# Shaping a nanobody against a Marthavirus ssDNA binding protein

Let's begin with a tryptophan. It sits in a helix of our target, the ssDNA binding protein from Marthavirus, and offers a broad aromatic face to a binder. Every structure and outcome you will meet here is a computer prediction, untested by experiment.

Here is the target: MLTQAQAVEQAKAELGKDWDERRGTFDVAIELEDDQDFVVIAGAREWLVDQNLDYATYDDSFYWMDKRSGELREGSQMNEPDITKMSKTRRIDGKPTDFDESDDEE

And here is the starting nanobody: QVQLQESGGGLVQPGGSLRLSCAASGFIVLLSIMNWVRQAPGEGREWVSSIVGVRDTIYYADSVKGRFTIARDNVKNTLYLLMDSLKSDDTAVYYCARARTGPLENLELYDSWGQGTQVTVSS

In silico complex, binder last:
């Protein structure tokens, strides 16, 4: 199983090859996972880390990285299976992704 | 297809609390720039709060800071606004909206809107 740090290193090496520096400084964010995959978001550090909205993009895609192999495959926010899978992810830092565990009373 | 649906509005006394919900479909809330915007009677729309991206960067308008909490639930793909210490000035229709980019106060850059939910704070 890759660690988060190993996944970051591998994803940066693989996804950064054709990066256009005019879009900003290349980086990845890996902050979500499920039992099988890491969620990898690649783009401008100025957006991903610094939260500078001038670098925000209308990118509807992200990547699933297999935790065992490091294999990347593209996901999409417009693909219902990917939306469903994303809803079942958890934060790597252990903080909850749901808001209200008691909100089942409707 | 992108859809946003607000709920949870109602009538409340000053000092009271409400929780607004915004159920989203057709996109992933956790990966988006999500916003609450309100419109008081006879007024233009006023930006209230935003939560941005998977790192949960949160912004509040000065008028609600310390009283309102924005949050989201990845499992339910839902945005929330928890409103405490409500005042009559908070009376408005509250809209959930998605922005594609900033500035967050430029509502013309918002690409999807819900129908709104009414909040009334009566003394």
């Amino acid at each position: 199983m890759l660690t988060q740090a190993q996944a970051v290193e591998q994803a940066k090496a693989e996804l950064g090859k054709d990066w256009d520096e005019r879009r900003g400084t290349f980086d990845v964010a890996i902050e979500l996972e499920d039992d099988q995959d890491f969620v990898v978001i690649a783009g401008a550090r100025e957006w991903l880390v610094d939260q500078n909205l001038d670098y925000a993009t209308y990118d509807d895609s992200f990547y699933w990285m297999d935790k065992r192999s490091g294999e990347l495959r593209e996901g999409s926010q417009m693909n219902e299976p990917d939306i469903t899978k994303m809803s079942k992810t958890r934060r790597i830092d252990g903080k909850p992704t749901d808001f209200d565990e008691s909100d089942d009373e409707e | 297809q992108v859809q946003l649906q607000e709920s949870g509005g109602g009538l409340v006394q000053p000092g009271g609390s409400l929780r607004l919900s915004c159920a989203a479909s057709g996109f992933i809330v956790l990966l988006s720039i999500m916003n609450w915007v309100r419109q008081a009677p006879g007024e233009g729309r006023e930006w209230v709060s935003s939560i941005v991206g998977v790192r949960d960067t949160i912004y509040y308008a000065d008028s609600v800071k310390g009283r309102f909490t924005i949050a989201r639930d990845n499992v339910k793909n839902t945005l929330y606004l928890l409103m405490d210490s409500l005042k009559s000035d908070d009376t408005a229709v509250y809209y959930c909206a998605r922005a594609r980019t900033g500035p967050l106060e430029n509502l013309e850059l918002y690409d999807s809107w819900g129908q709104g939910t009414q909040v009334t704070v009566s003394s």

Numbering runs sequentially along each chain, without an antibody scheme. The binder's CDR2 loop meets that tryptophan, Trp47, while CDR1 lies against target Phe62, CDR3 reaches target Tyr58, and the framework cradles target Phe99. Each step mutates the parent sequence, meaning the best binder so far.

## I28Q

We start in CDR1 with I28Q, which ranks far worse. Binder Ile28 nestles among target Phe62, Gln77, Ile83 and Met86, its backbone hydrogen bonding to Gln77. With glutamine, the nanobody cannot be placed reliably, probably because an amide suits this largely greasy patch poorly.

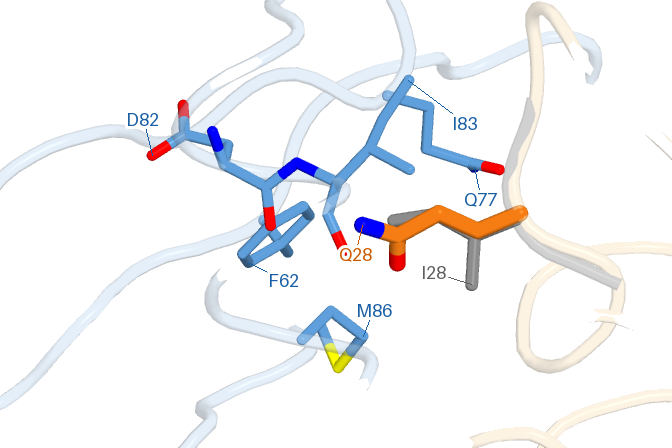
I28Q is overlaid on the parent pose, with the old side chain gray, the new one orange, and target Phe62, Gln77, Ile83 and Met86 blue. Dashes in these pictures mark polar contacts in a single prediction; the text follows the consensus of the predictions, so the two can differ.

## V52I

V52I, in CDR2, ranks better and gives us a new parent sequence. Valine touches target Trp47 and Leu53, whereas isoleucine keeps only Trp47. Elsewhere, binder Arg55 gains a hydrogen bond to the target's Val49 backbone, and binder Thr101 meets target Ala56. The extra carbon may subtly reseat the loops.

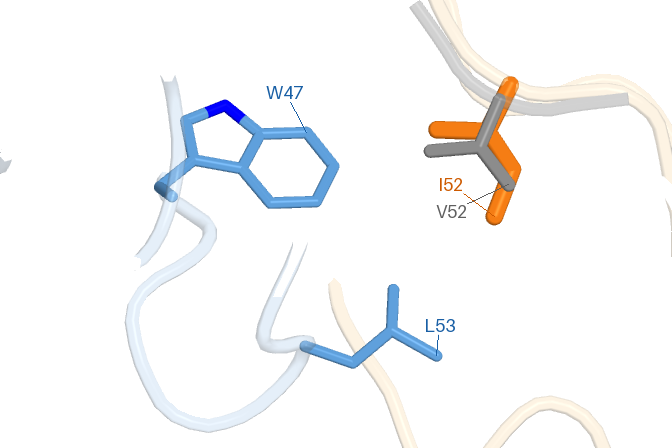
V52I appears beside target Trp47 and Leu53.

## L30I+T57N

L30I+T57N is predicted to bind more tightly, and both mutations carry forward. In CDR1, Ile30 retains leucine's contact with target Leu32 and adds Thr97. In CDR2, Asn57 preserves the hydrogen bond to target Gln51 and also rests against it. Binder Leu31 now reaches target Ile41, although the previous step's new contacts disappear. Snugger packing plausibly helps, but we cannot credit either mutation alone.

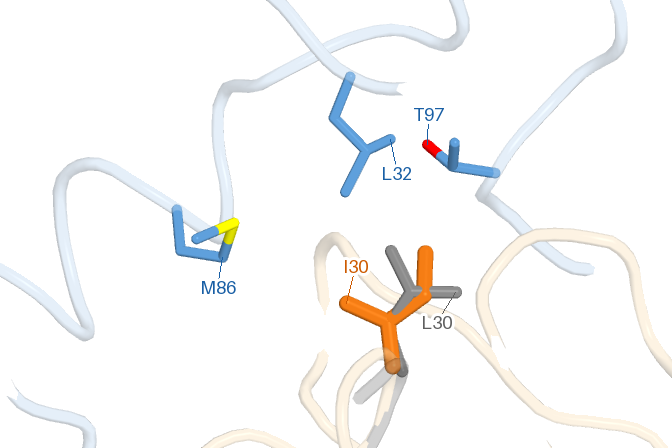
L30I is shown with target Leu32, Met86 and Thr97.

## I30F+S32R

The CDR1 pair I30F+S32R is far inferior by the score. In the parent, Ile30 fits against target Leu32 and Thr97, and Ser32 grazes target Tyr58 and Gln77. The variant has no dependable binding arrangement, perhaps because one or both larger side chains crowd the loop.

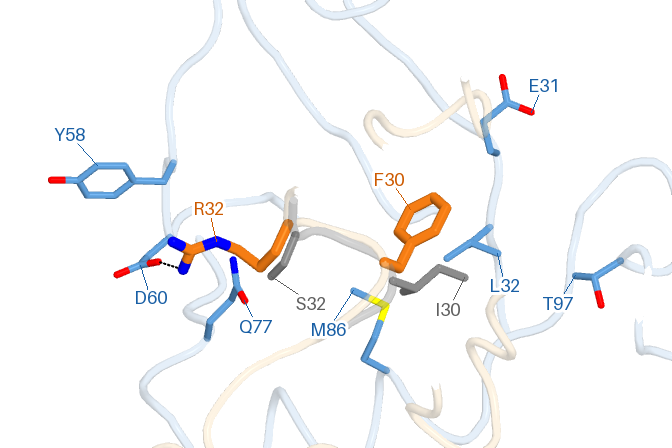
I30F+S32R appears with target residues including Leu32, Tyr58, Gln77 and Thr97.

## F27Q+R98T

With F27Q+R98T, predicted binding is much weaker. CDR1 position 27 only skims the target either way. In CDR3, however, Arg98 lies against target Tyr58 and hydrogen bonds to it, and the short threonine does neither. That loss is a likely contributor, though removing the phenylalanine could also disturb CDR1.

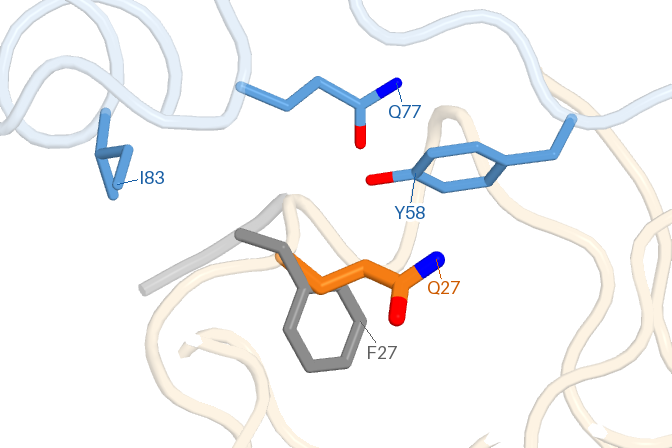
F27Q is drawn near target Tyr58, Gln77 and Ile83.

## V54L+R55G

V54L+R55G, in CDR2, is predicted to destabilize the complex greatly. Leu54 keeps valine's contacts with target Glu31 and Leu32 and the backbone hydrogen bond to Arg91, but stops packing against Arg91. Gly55 gives up arginine's salt bridge to target Glu31 and its hydrogen bond to the Leu48 backbone. A new salt bridge from binder Asp56 to target Arg91 apparently cannot compensate.

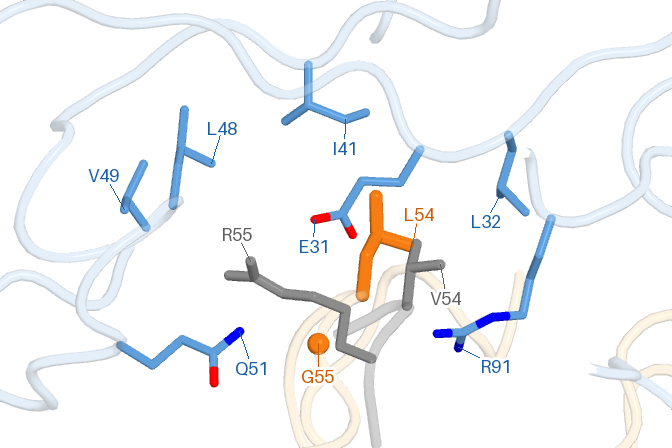
V54L+R55G is shown among target Glu31, Leu32, Leu48 and Arg91.

## I33N+T101K

Next, I33N+T101K ranks worse. CDR1 position 33 trades a faint touch on target Ala56 for one on Trp47. In CDR3, lysine loses threonine's hydrogen bond to the target's Ala56 backbone. The cost could lie there, or in making position 33 polar.

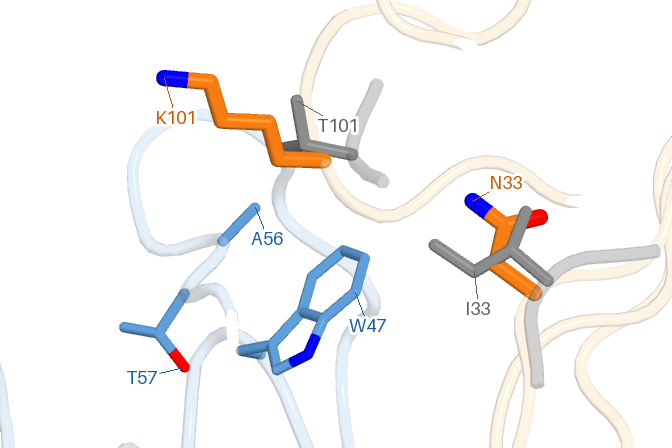
I33N+T101K appears beside target Trp47, Ala56 and Thr57.

## L31S

Back in CDR1, L31S ranks far worse. Leucine presses against target Ile41, Phe62 and Gln77, and with serine the docking becomes uncertain. A small hydroxyl side chain presumably leaves this hydrophobic surface uncovered.

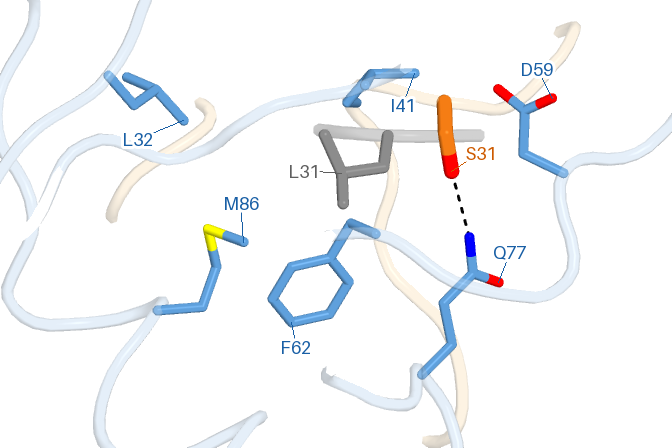
L31S is drawn with target residues including Ile41, Phe62 and Gln77.

## I58T

I58T leaves the ranking essentially unchanged, so the parent sequence stays. Neither side chain at this CDR2 position makes lasting contact with the target, which may explain the tolerance.

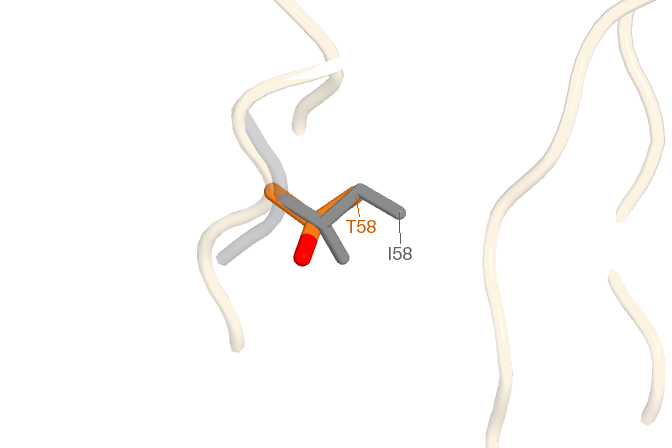
I58T is shown with no target residue close enough to draw.

## G26V+G102L

G26V+G102L is inferior by the score. CDR1 position 26 stays at the fringe of the interface. In CDR3, Leu102 packs against target Leu53 and Ala56, which glycine only brushes, but binder Arg100 loses its backbone hydrogen bond with target Tyr58. Either glycine may permit a loop shape that matters more than added packing.

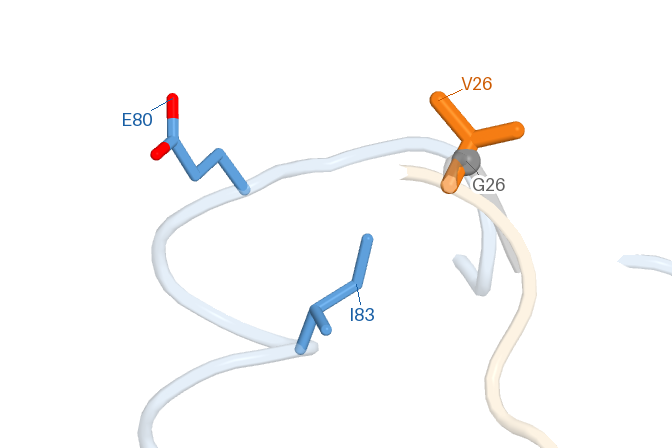
G26V appears near target Glu80 and Ile83.

## R98S

R98S is predicted to bind more weakly. Serine loses both the hydrogen bond and the packing that this CDR3 arginine makes with target Tyr58. Here the mutation stands alone, supporting the idea that arginine's long reach matters.

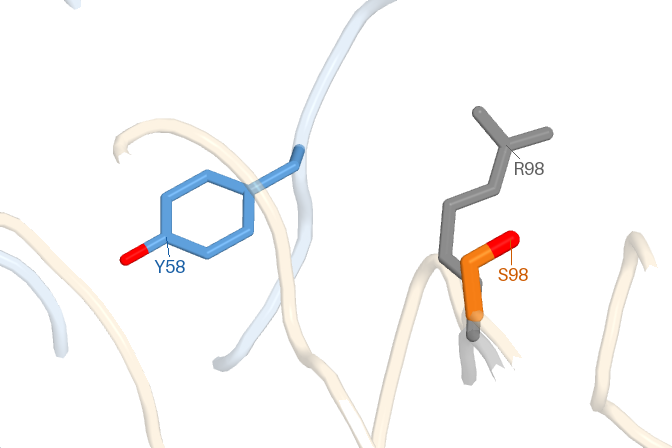
R98S is shown beside target Tyr58.

## S32F+R55Y

The prediction for S32F+R55Y is a strongly destabilized complex. In the parent, Ser32 of CDR1 lightly touches target Tyr58 and Gln77, while Arg55 of CDR2 pairs with target Glu31. The variant finds no trustworthy placement, so we can only suspect crowding, the lost charge, or both.

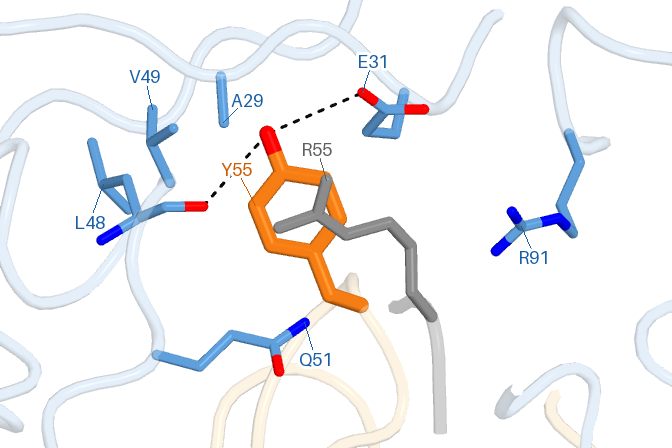
R55Y is drawn among target Glu31, Leu48, Val49 and Arg91.

## N57V

N57V, in CDR2, ranks worse. Valine still leans on target Gln51, but its side chain cannot hydrogen bond as asparagine does. Binder Ile30, Leu31 and Val54 also lose some packing, so a polar residue here may help seat the wider interface.

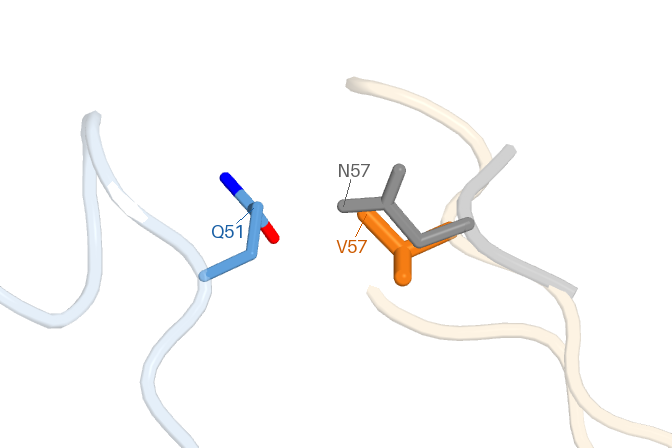
N57V appears next to target Gln51.

## S32W+R100E

By the score, S32W+R100E is far inferior. Yet Trp32 in CDR1 turns serine's glancing contacts into packing on target Tyr58 and a hydrogen bond to Gln77. Glu100 in CDR3 keeps the backbone bond to Tyr58 and adds packing there. These local gains do not explain the result. Farther away, binder Ile30 loses target Thr97, and binder Val54 stops packing against target Leu32 and Arg91. Bulk may shift the nanobody, or glutamate may suit this acidic target poorly.

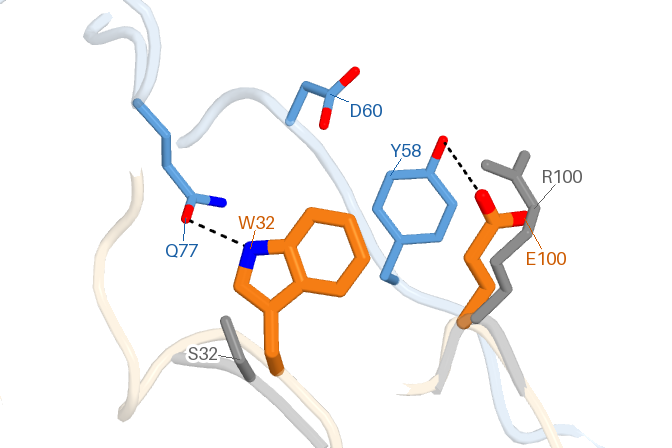
S32W+R100E is shown with target Tyr58, Asp60 and Gln77.

## R55G

On its own, R55G is predicted to destabilize the complex. CDR2 again loses its salt bridge to target Glu31 and its hydrogen bond to the Leu48 backbone, and binder Asp56 again pairs with target Arg91. The penalty is smaller than for V54L+R55G, suggesting that Leu54 adds a cost in that pair.

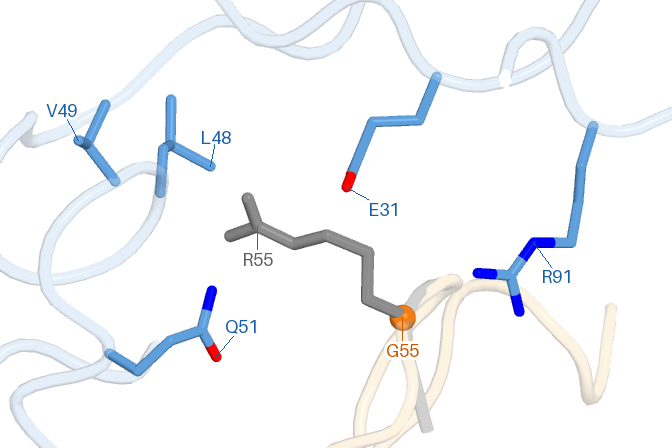
R55G appears among target Glu31, Leu48 and Arg91.

## L31K

L31K is predicted to bind far more weakly. Where leucine holds CDR1 against target Ile41, Phe62 and Gln77, lysine leaves the binding geometry unresolved. Since a short polar residue and a long charged one both fare badly, hydrophobic character seems to be the requirement.

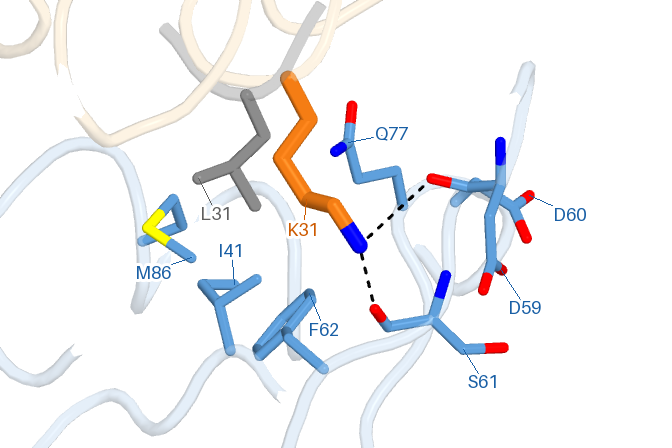
L31K is drawn with target residues including Ile41, Asp59, Phe62 and Gln77.

## V54W

V54W ranks worse. This CDR2 tryptophan keeps valine's contacts with target Glu31 and Leu32 and adds Ala29, Ile41 and Leu48. The backbone bond to target Arg91 survives, but the packing there goes, and binder Arg72 comes close to that same positive charge. Repulsion or strain may outweigh the broader contact.

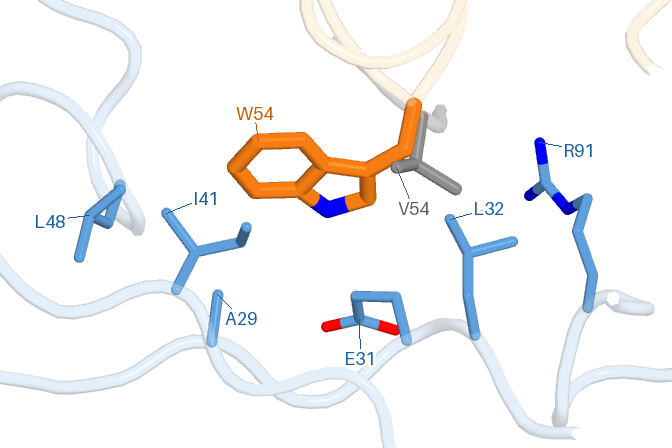
V54W is shown among target Ala29, Glu31, Leu32, Ile41, Leu48 and Arg91.

## I52V+R100K

I52V+R100K proves inferior by the score. Val52 in CDR2 still meets target Trp47, and Lys100 in CDR3 keeps the backbone bond with target Tyr58. Binder Ile30 and Val54, however, lose packing against target Thr97 and Arg91, respectively. The earlier gain from V52I makes its reversal a reasonable suspect.

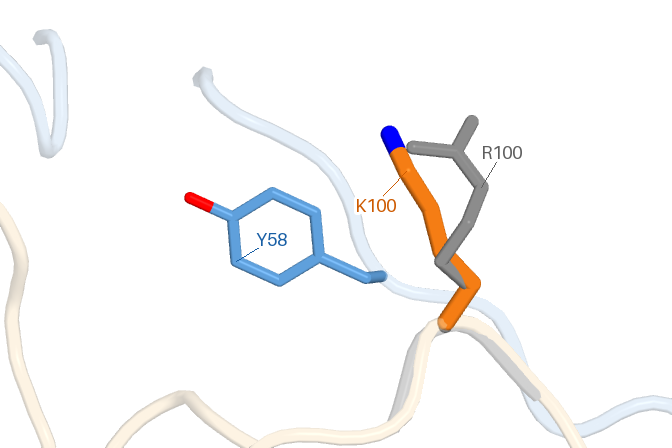
R100K appears beside target Tyr58.

## R100K+P103R

R100K+P103R, in CDR3, is predicted to stabilize the complex and becomes the parent sequence. Lys100 keeps the backbone bond with target Tyr58 and adds one to Thr57, while position 103 has no lasting target contact before or after. A backbone bond from binder Gly102 to target Ala56 replaces the bond from binder Thr101, and binder Asn57 reaches target Trp47. Removing proline may let the loop resettle, though neither mutation is tested alone.

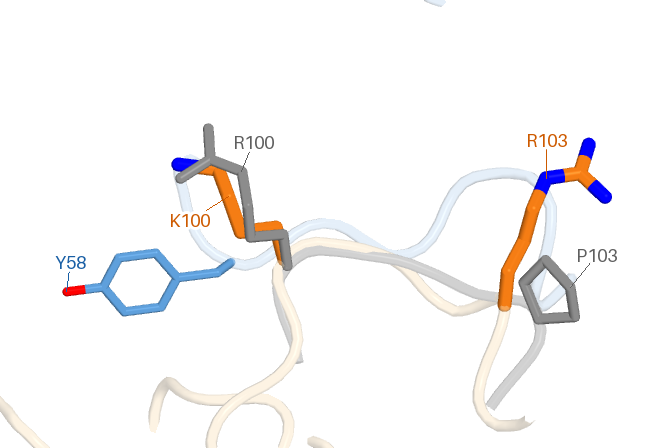
R100K+P103R is drawn with target Tyr58.

## What this target wants

The best design carries L30I+V52I+T57N+R100K+P103R. It ranks far better than the start, and its interface is predicted with confidence.

Here is its sequence: QVQLQESGGGLVQPGGSLRLSCAASGFIVILSIMNWVRQAPGEGREWVSSIIGVRDNIYYADSVKGRFTIARDNVKNTLYLLMDSLKSDDTAVYYCARAKTGRLENLELYDSWGQGTQVTVSS

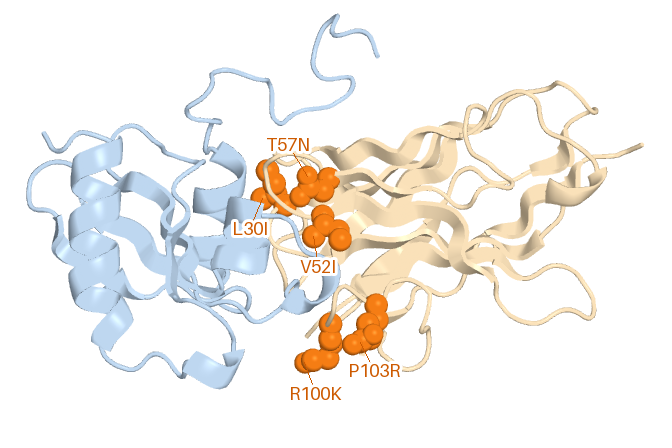
The whole final complex shows the target in pale blue, the binder in pale orange, and side chains changed from the start as orange spheres.

So what should you take away? The predictions favor hydrophobic side chains at binder positions 28 and 31, covering the patch around target Phe62. They favor moderately sized, branched residues nearby: binder Ile30 and Val54 against target Leu32, and binder Ile52 against target Trp47. The framework's Ala71, Tyr80 and Leu82 surround target Phe99, though no step tests them.

For polar contacts, they favor binder Arg55 opposite target Glu31, binder Arg98 on target Tyr58, and a residue such as asparagine at binder position 57 beside target Gln51. The preferred CDR3, with Lys100, Gly102 and Arg103, lays its backbone along target Ala56 to Tyr58.

The predictions argue against polar replacements at binder positions 28 and 31, shortening Arg55 or Arg98, and enlarging Val54. Bulk at binder position 32 also looks risky, although it appears only in paired mutations. Above all, they disfavor extra contact that comes at the expense of the existing fit.